The target was the bacterial sulfur carrier protein ThiS: MVCVKVNGRQETLPENYTITQLLSQKELDASYVVVQLNFEIIERSLLSETILNEGDQLEILKFLGGG

The starting antibody Fv, with each chain numbered sequentially, was: VH: QVQLVQSGAEVKKPGSSVKVSCKASGGTSDLYTISWVRQAPGQGLEYLGYIMMVDGHSNYNEKFKGRVTITADKSTSTAYMELSSLRSEDTAVYYCARRDLQRLGENYNTEVWGQGTMVTVSS VL: DVVMTQSPLSLPVTLGQPASISCRSSQSLLDSEGDNYLNWFQQRPGQSPRRLIYKASIRDSGVPDRFSGSGSGTDFTLKISRVEAEDVGVYYCMQTRHSPPTFGQGTKLEIK

Predicted structure:
């Protein structure tokens, strides 16, 4: 388990957890969000291969609801 | 105060293309979308698609797939909508609308509309 | 596509009287967080649409408190407590829960 800060809140996630998996857990459509990891925008093509590590800070920004 | 200014009215022949611009001014961030919506005379509103200004990601209503292209020039804060293979039923006012991205769990957001661009398709 | 059905499509109202507009969606607009992704727009004659309400019940900045939204899931209502002359126009509901976003047909509000 790793601890990640997501939109200012600590969350405990499985090891080897990707950004795509986190978006799916939150029922978010990747088409309607932008993700910043440690203050850098993550390219959409990299969401499925970007693993969240201990101490990471993630910001999820959206413009439409749901997915 | 964010404003959206669209390009001027267009008169087009069937089979041609039109490209409408939408310039955003008065903001300091590129964390927003520009959506395109049209309204035929006397009709309701129809969503065409959007573009994320920060990364250029766009998506389209499947009804217009293959005919609509939405692009952006981030350096000028300008989005473009191009509609090809025009038909008379494409005659409409075309609006752009800006919506700022918001963090999850936040309730406020902002939405601003351009003045509209009349596109008339006639032979 | 999610179908949004408004009623009535034409709404003549006496000044100072209340008005109510219904919007139904073919699918639920409620997400797992309890939010309803339903917006209300006003379009005055000759103008661009203006958002009045988002998330079913939250008034946008600068919108008079005589406008209120309610409802959840598939059934939503826009109410105007006392209609003023400036309220003339067409009102649209719009869902943003499902892709693509879709609008209702519009309700034309007129002063009789």
């Amino acid at each position: 388990m790793v601890c990640v800060k997501v939109n200012g809140r600590q969350e405990t996630l499985p090891e080897n957890y990707t950004i795509t998996q986190l978006l799916s857990q939150k029922e978010l459509d990747a088409s309607y969000v932008v993700v910043q990891l440690n203050f850098e925008i993550i390219e959409r093509s990299l969401l499925s291969e970007t693993i969240l590590n201990e101490g990471d800070q993630l910001e999820i920004l959206k413009f439409l609801g749901g997915g | 105060q964010v404003q959206l200014v669209q390009s001027g009215a267009e008169v087009k022949k069937p089979g041609s293309s039109v490209k409408v611009s939408c310039k955003a001014s008065g903001g300091t961030s590129d964390l927003y979308t520009i959506s395109w919506v049209r309204q035929a005379p006397g009709q309701g509103l129809e969503y065409l698609g959007y573009i994320m200004m920060v990364d250029g990601h766009s998506n389209y209503n499947e009804k217009f797939k293959g005919r609509v292209t939405i692009t952006a020039d981030k350096s000028t804060s300008t989005a473009y909508m191009e509609l090809s293979s025009l038909r008379s039923e494409d005659t409409a006012v075309y609006y752009c609308a800006r919506r700022d991205l918001q963090r999850l769990g936040e309730n406020y957001n902002t939405e601003v509309w351009g003045q509209g661009t009349m596109v008339t398709v006639s032979s | 596509d999610v179908v949004m059905t408004q009623s009535p499509l034409s709404l003549p109202v006496t000044l100072g009287q209340p008005a109510s507009i219904s919007c139904r969606s073919s699918q639920s607009l409620l997400d797992s967080e309890g939010d309803n992704y339903l917006n209300w727009f006003q379009q005055r004659p000759g103008q661009s649409p203006r958002r009045l309400i988002y998330k079913a019940s939250i008034r946008d900045s600068g919108v008079p408190d005589r406008f209120s939204g309610s409802g959840s899931g598939t059934d939503f209502t826009l109410k105007i407590s006392r209609v003023e002359a400036e309220d003339v126009g067409v009102y649209y509901c719009m869902q943003t829960r499902h892709s693509p976003p879709t609008f209702g047909q519009g309700t034309k509000l007129e002063i009789k």

All structures and binding outcomes described here were predicted computationally rather than measured.

The first variant combined H:Leu31Trp in the heavy chain with L:Ser32Asp in the light chain, and predicted binding was essentially unchanged. In CDR-H1, leucine had touched only the target's Leu61, whereas tryptophan also reached Val34, Gln36 and Ile41. In CDR-L1, however, aspartate put a negative charge beside the target's Glu27, where serine had rested. Extra packing may have offset repulsion, or neither may have mattered much. The starting design remained the parent, the best design so far.

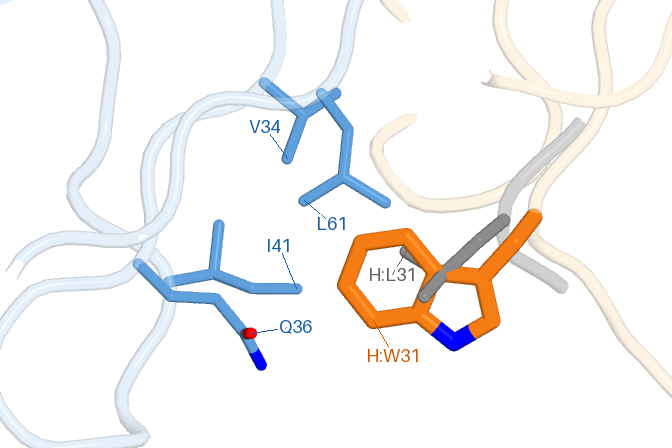
H:Leu31Trp is shown with the old side chain in gray, the new one in orange, and target residues Val34, Gln36, Ile41 and Leu61 in blue. Each close-up shows one of several predicted models, with close polar atoms joined by dashes; the text counts only contacts that most of the models share.

Pairing H:Arg99Lys with L:Tyr37Met had a neutral predicted effect. In CDR-H3, lysine behaved like arginine, lying against the target's Phe63 and hydrogen bonding to its backbone. In CDR-L1, methionine preserved contact with the target's Gly65 but lacked the hydroxyl for tyrosine's hydrogen bond to Lys62. Neither change was kept.

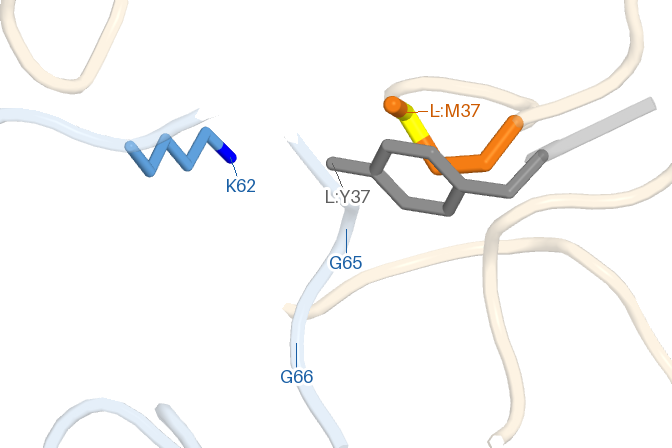
L:Tyr37Met is shown with target residues Lys62, Gly65 and Gly66.

With H:Thr33Ala, the modelled interface improved. This CDR-H1 position touched the target's Phe63 both before and after, so the contacts alone did not explain the gain. Plausibly, a small methyl group accommodated the aromatic ring better than a branched, partly polar threonine. This variant became the parent.

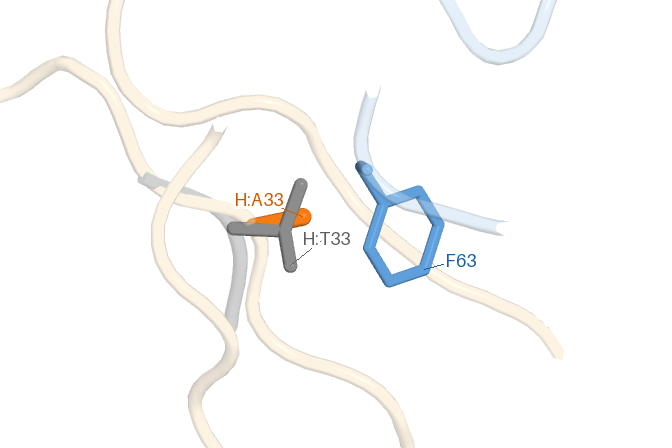
H:Thr33Ala is shown beside the target's Phe63.

L:Arg97Asp, in CDR-L3, left predicted binding about where it was. Reversing the charge exchanged a salt bridge with the target's Glu27 for a hydrogen bond to the backbone of Gly66, and some packing against the target's Leu61 and Tyr32 disappeared. The salt bridge therefore seemed replaceable, and the parent kept its arginine.

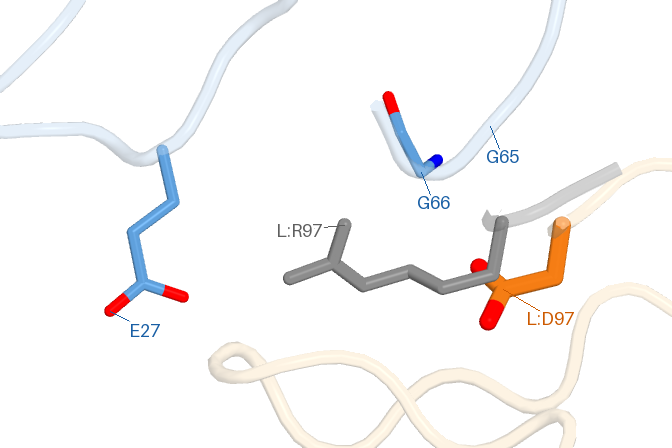
L:Arg97Asp is shown with target residues Glu27, Gly65 and Gly66.

H:Arg99Asn gave a better predicted binder. Arginine had contacted the target's Phe63 and Gly67 and hydrogen bonded to the Phe63 backbone. Asparagine retained only the packing against Phe63, while H:Val54 gained contact with the target's Ile41. Since lysine had brought no gain in the earlier pair, a shorter, uncharged residue may have suited this largely nonpolar spot, even at the cost of a hydrogen bond. The change was carried forward.

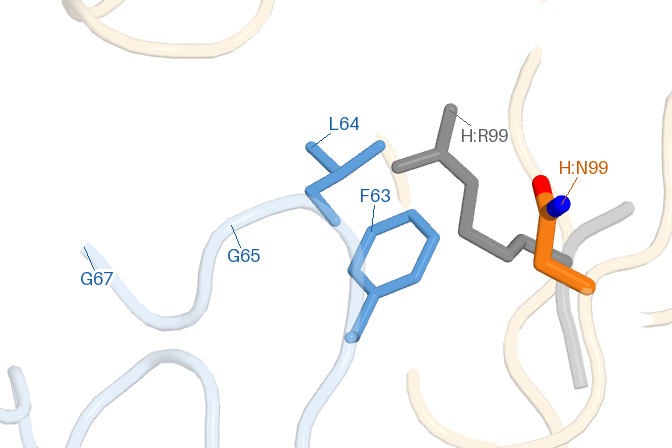
H:Arg99Asn is shown with target residues Phe63, Leu64, Gly65 and Gly67.

L:Ser32Ile made no appreciable difference to predicted binding. Serine had only grazed the target's Glu27 in this parent, and isoleucine settled against it. L:Arg97 formed a salt bridge to the same glutamate, while H:Val54 lost the target's Ile41. A hydrophobic group presumably had little to gain beside a charged residue, and the parent stood.

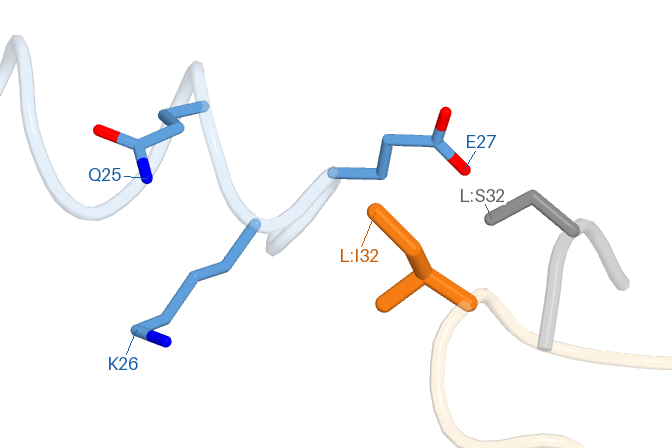
L:Ser32Ile is shown with target residues Gln25, Lys26 and Glu27.

When H:Leu31Phe and H:Val54Leu were introduced together, the modelled interface deteriorated. Phenylalanine kept the target's Leu61 and added Ile41, while the new leucine in CDR-H2 touched Val34 and Ile41, as valine had. Nearby, H:His57 lost its hydrogen bond to the backbone of the target's Ser31. Larger side chains converging on Ile41 may have crowded the site, though neither could be blamed individually. Both were dropped.

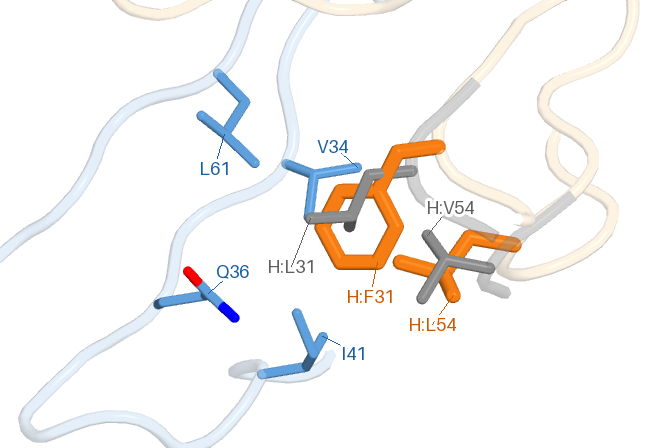
H:Leu31Phe and H:Val54Leu are shown with target residues Val34, Gln36, Ile41 and Leu61.

Tried alone, L:Tyr37Met produced a comparable predicted binder. Tyrosine's hydrogen bond to the target's Lys62 and its contact with Gly65 gave way to packing against Leu64. New contacts elsewhere, including a hydrogen bond from H:Asn59 to the target's Tyr32, may have compensated. The parent was retained.

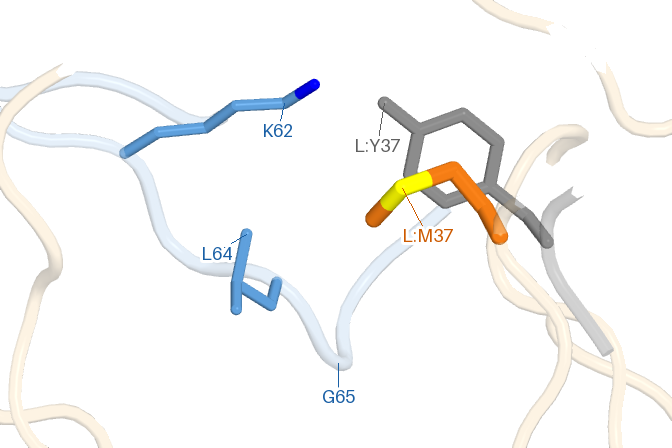
L:Tyr37Met is shown with target residues Lys62, Leu64 and Gly65.

The predicted effect of H:Asn59Tyr, in CDR-H2, was negligible. Asparagine had scarcely reached the target's Tyr32, and the larger ring found no consistent partner. H:Tyr50 picked up the target's Leu64 as H:Met52 let go of its Tyr32. The position appeared peripheral, and the change was set aside.

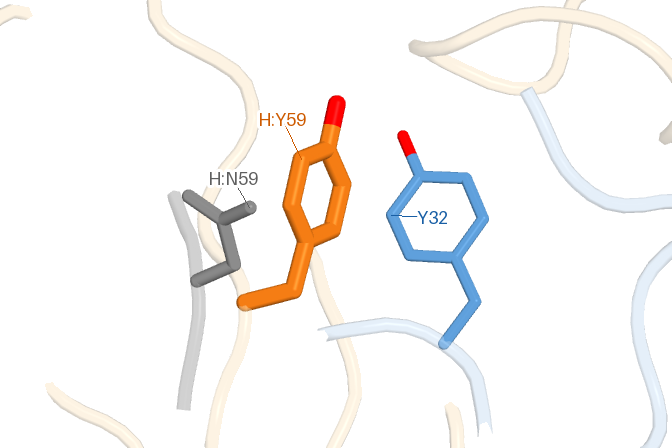
H:Asn59Tyr is shown with the target's Tyr32.

L:Thr96Leu reduced predicted binding and was not kept. Both side chains at this CDR-L3 position lay against the target's Leu64. Elsewhere, L:Tyr37 gained packing with the target's Lys62 and H:Val54 lost Ile41, but that same loss had been tolerated with L:Ser32Ile. The contacts thus offered no clear explanation, although leucine may have been too bulky.

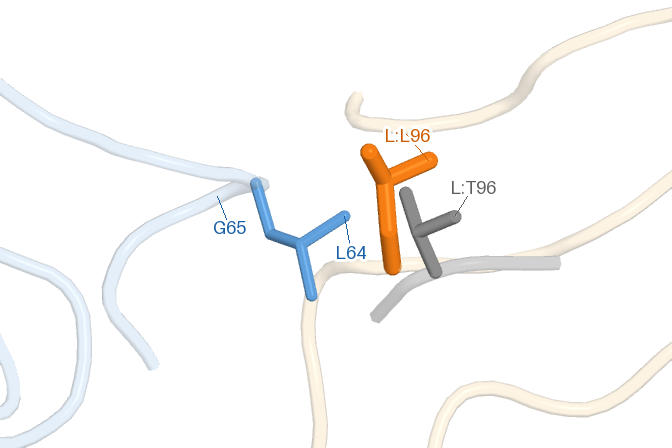
L:Thr96Leu is shown with target residues Leu64 and Gly65.

The H:His57Thr variant was a poorer predicted binder. From CDR-H2, histidine had spanned the target's Ser31 and Arg44, hydrogen bonding to the Ser31 backbone. Threonine hydrogen bonded to Arg44 but no longer reached Ser31, and H:Leu31 and H:Val54 lost their hydrophobic contacts with the target. Histidine's reach may have helped seat this side of the interface, and it stayed in the parent.

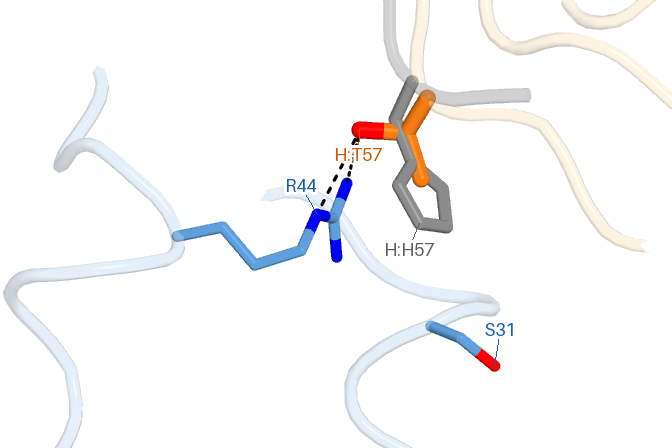
H:His57Thr is shown with target residues Ser31 and Arg44.

Together, H:Gln102Glu and L:Asn36Ser had a positive predicted effect. The CDR-H3 glutamate kept glutamine's backbone-to-backbone hydrogen bond with the target's Lys62, and neither residue at the CDR-L1 position made a lasting target contact. L:Ser32 gained a hydrogen bond to the backbone of the target's Lys26, while H:Leu104 exchanged the target's Leu28 for Asn7. A negative charge near Lys62 might have helped, but no salt bridge appeared and neither change was tested alone. Both entered the parent.

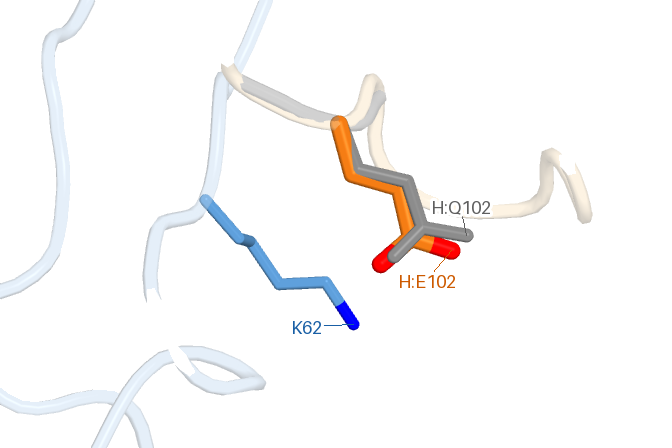
H:Gln102Glu is shown with the target's Lys62.

With H:Ser35Asp, predicted binding was greatly reduced. The CDR-H1 serine had only brushed the target's Phe63. Aspartate contacted the target's Gly65 instead, and L:Tyr37 lost both that glycine and its hydrogen bond to Lys62. Because L:Tyr37Met had tolerated those losses, a likelier cause was the cost of partly burying a charge. The change was discarded.

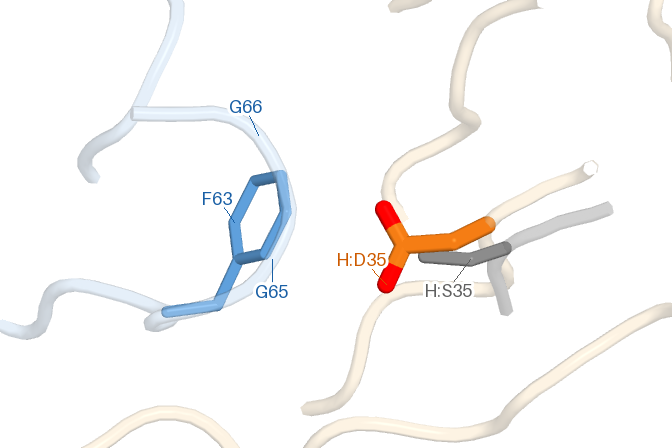
H:Ser35Asp is shown with target residues Phe63, Gly65 and Gly66.

H:Ala33Leu made the modelled interface deteriorate sharply. Leucine still touched the target's Phe63, but contact with its Leu64 passed from L:Thr96 to H:Asn109 and L:Tyr54, and L:Arg97 lost a hydrogen bond to the target's Gly67 backbone. Added bulk may have displaced the target's tail. Alanine, having now outperformed both threonine and leucine, was retained, and small size looked more important here than hydrophobicity.

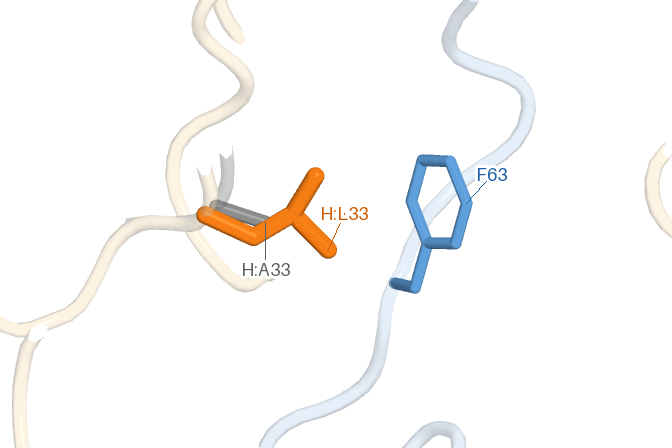
H:Ala33Leu is shown beside the target's Phe63.

H:Met52Arg, in CDR-H2, yielded a much poorer predicted binder. Methionine had nestled among the target's Tyr32, Val33 and Phe63. Arginine hydrogen bonded to the target backbone at Ser31 and Val33 and touched Val34, but it left the aromatic rings, and H:Tyr50 lost its own bond to Ser31. New polar contacts apparently could not repay the cost of placing a charge in a hydrophobic cluster. Methionine stayed.

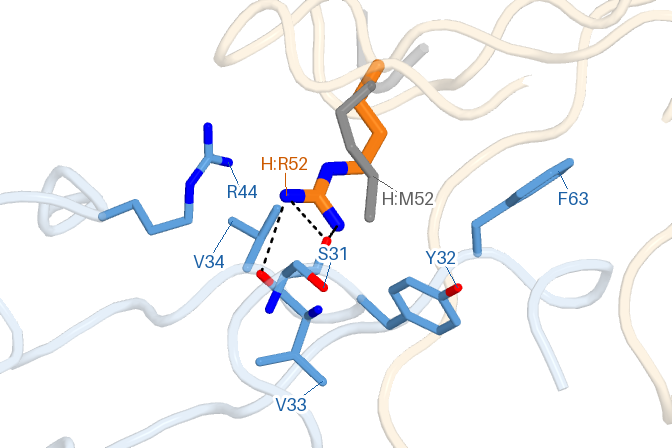
H:Met52Arg is shown with target residues Ser31, Tyr32, Val33, Val34, Arg44 and Phe63.

After L:Ser32Arg, predicted binding was much the same, and the parent was kept. Arginine lay against the target's Glu27 without forming a salt bridge, and serine's hydrogen bond to the Lys26 backbone was lost. Alongside the aspartate and isoleucine variants, this suggested a permissive position.

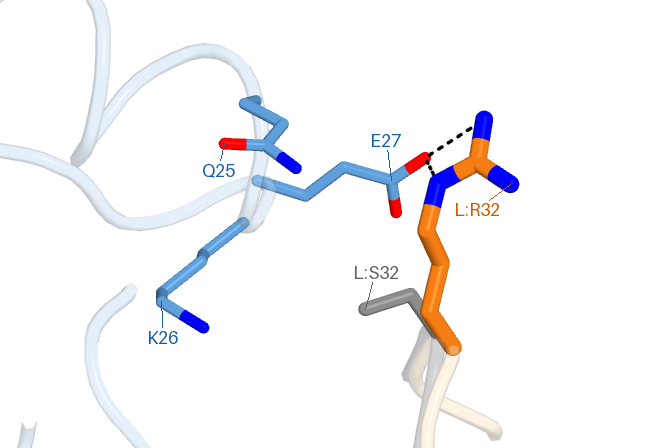
L:Ser32Arg is shown with target residues Gln25, Lys26 and Glu27.

The best design overall carried H:Thr33Ala, H:Arg99Asn, H:Gln102Glu and L:Asn36Ser. It was a far better predicted binder than the start, although its interface was modelled with only moderate confidence.

Its sequence was: VH: QVQLVQSGAEVKKPGSSVKVSCKASGGTSDLYAISWVRQAPGQGLEYLGYIMMVDGHSNYNEKFKGRVTITADKSTSTAYMELSSLRSEDTAVYYCARNDLERLGENYNTEVWGQGTMVTVSS VL: DVVMTQSPLSLPVTLGQPASISCRSSQSLLDSEGDSYLNWFQQRPGQSPRRLIYKASIRDSGVPDRFSGSGSGTDFTLKISRVEAEDVGVYYCMQTRHSPPTFGQGTKLEIK

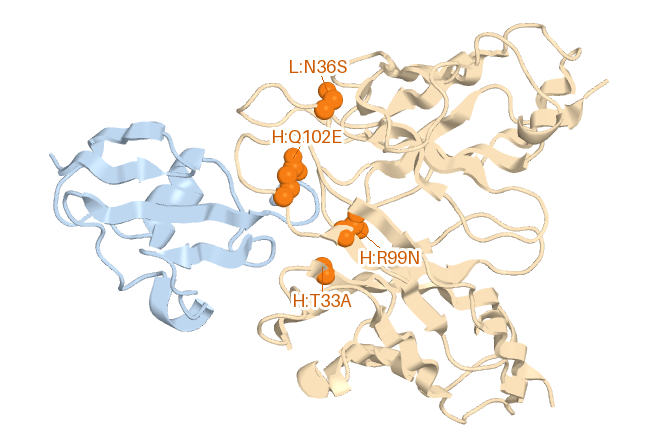
The final complex is shown with the target in pale blue, the binder in pale orange, and the side chains that differ from the start as orange spheres.

What the predictions favored, above all, was a close but uncrowded fit around the target's Phe63. That meant a small H:Ala33, a compact, neutral H:Asn99, and aromatic or hydrophobic walls from H:Tyr50, H:Met52 and H:Leu101. In CDR-H3, H:Glu102 and H:Leu104 paired their backbones with the target's Lys62 and Ile60, and the glutamate was favored in company with L:Ser36. Salt bridges joined H:Asp55 to the target's Arg44 and H:Arg103 to its Glu59, though those positions were never varied. The models also preferred H:His57 for reaching the target's Ser31, and a modest L:Thr96 beside its Leu64.

The predictions argued against charge at H:Ser35 or H:Met52, extra bulk at H:Ala33 or L:Thr96, and enlarging H:Leu31 and H:Val54 together. They were largely indifferent to the changes tried at L:Ser32, L:Tyr37, L:Arg97 and H:Asn59. On this target, side chains that fitted the space around Phe63 were favored over those that simply offered more hydrogen bonds.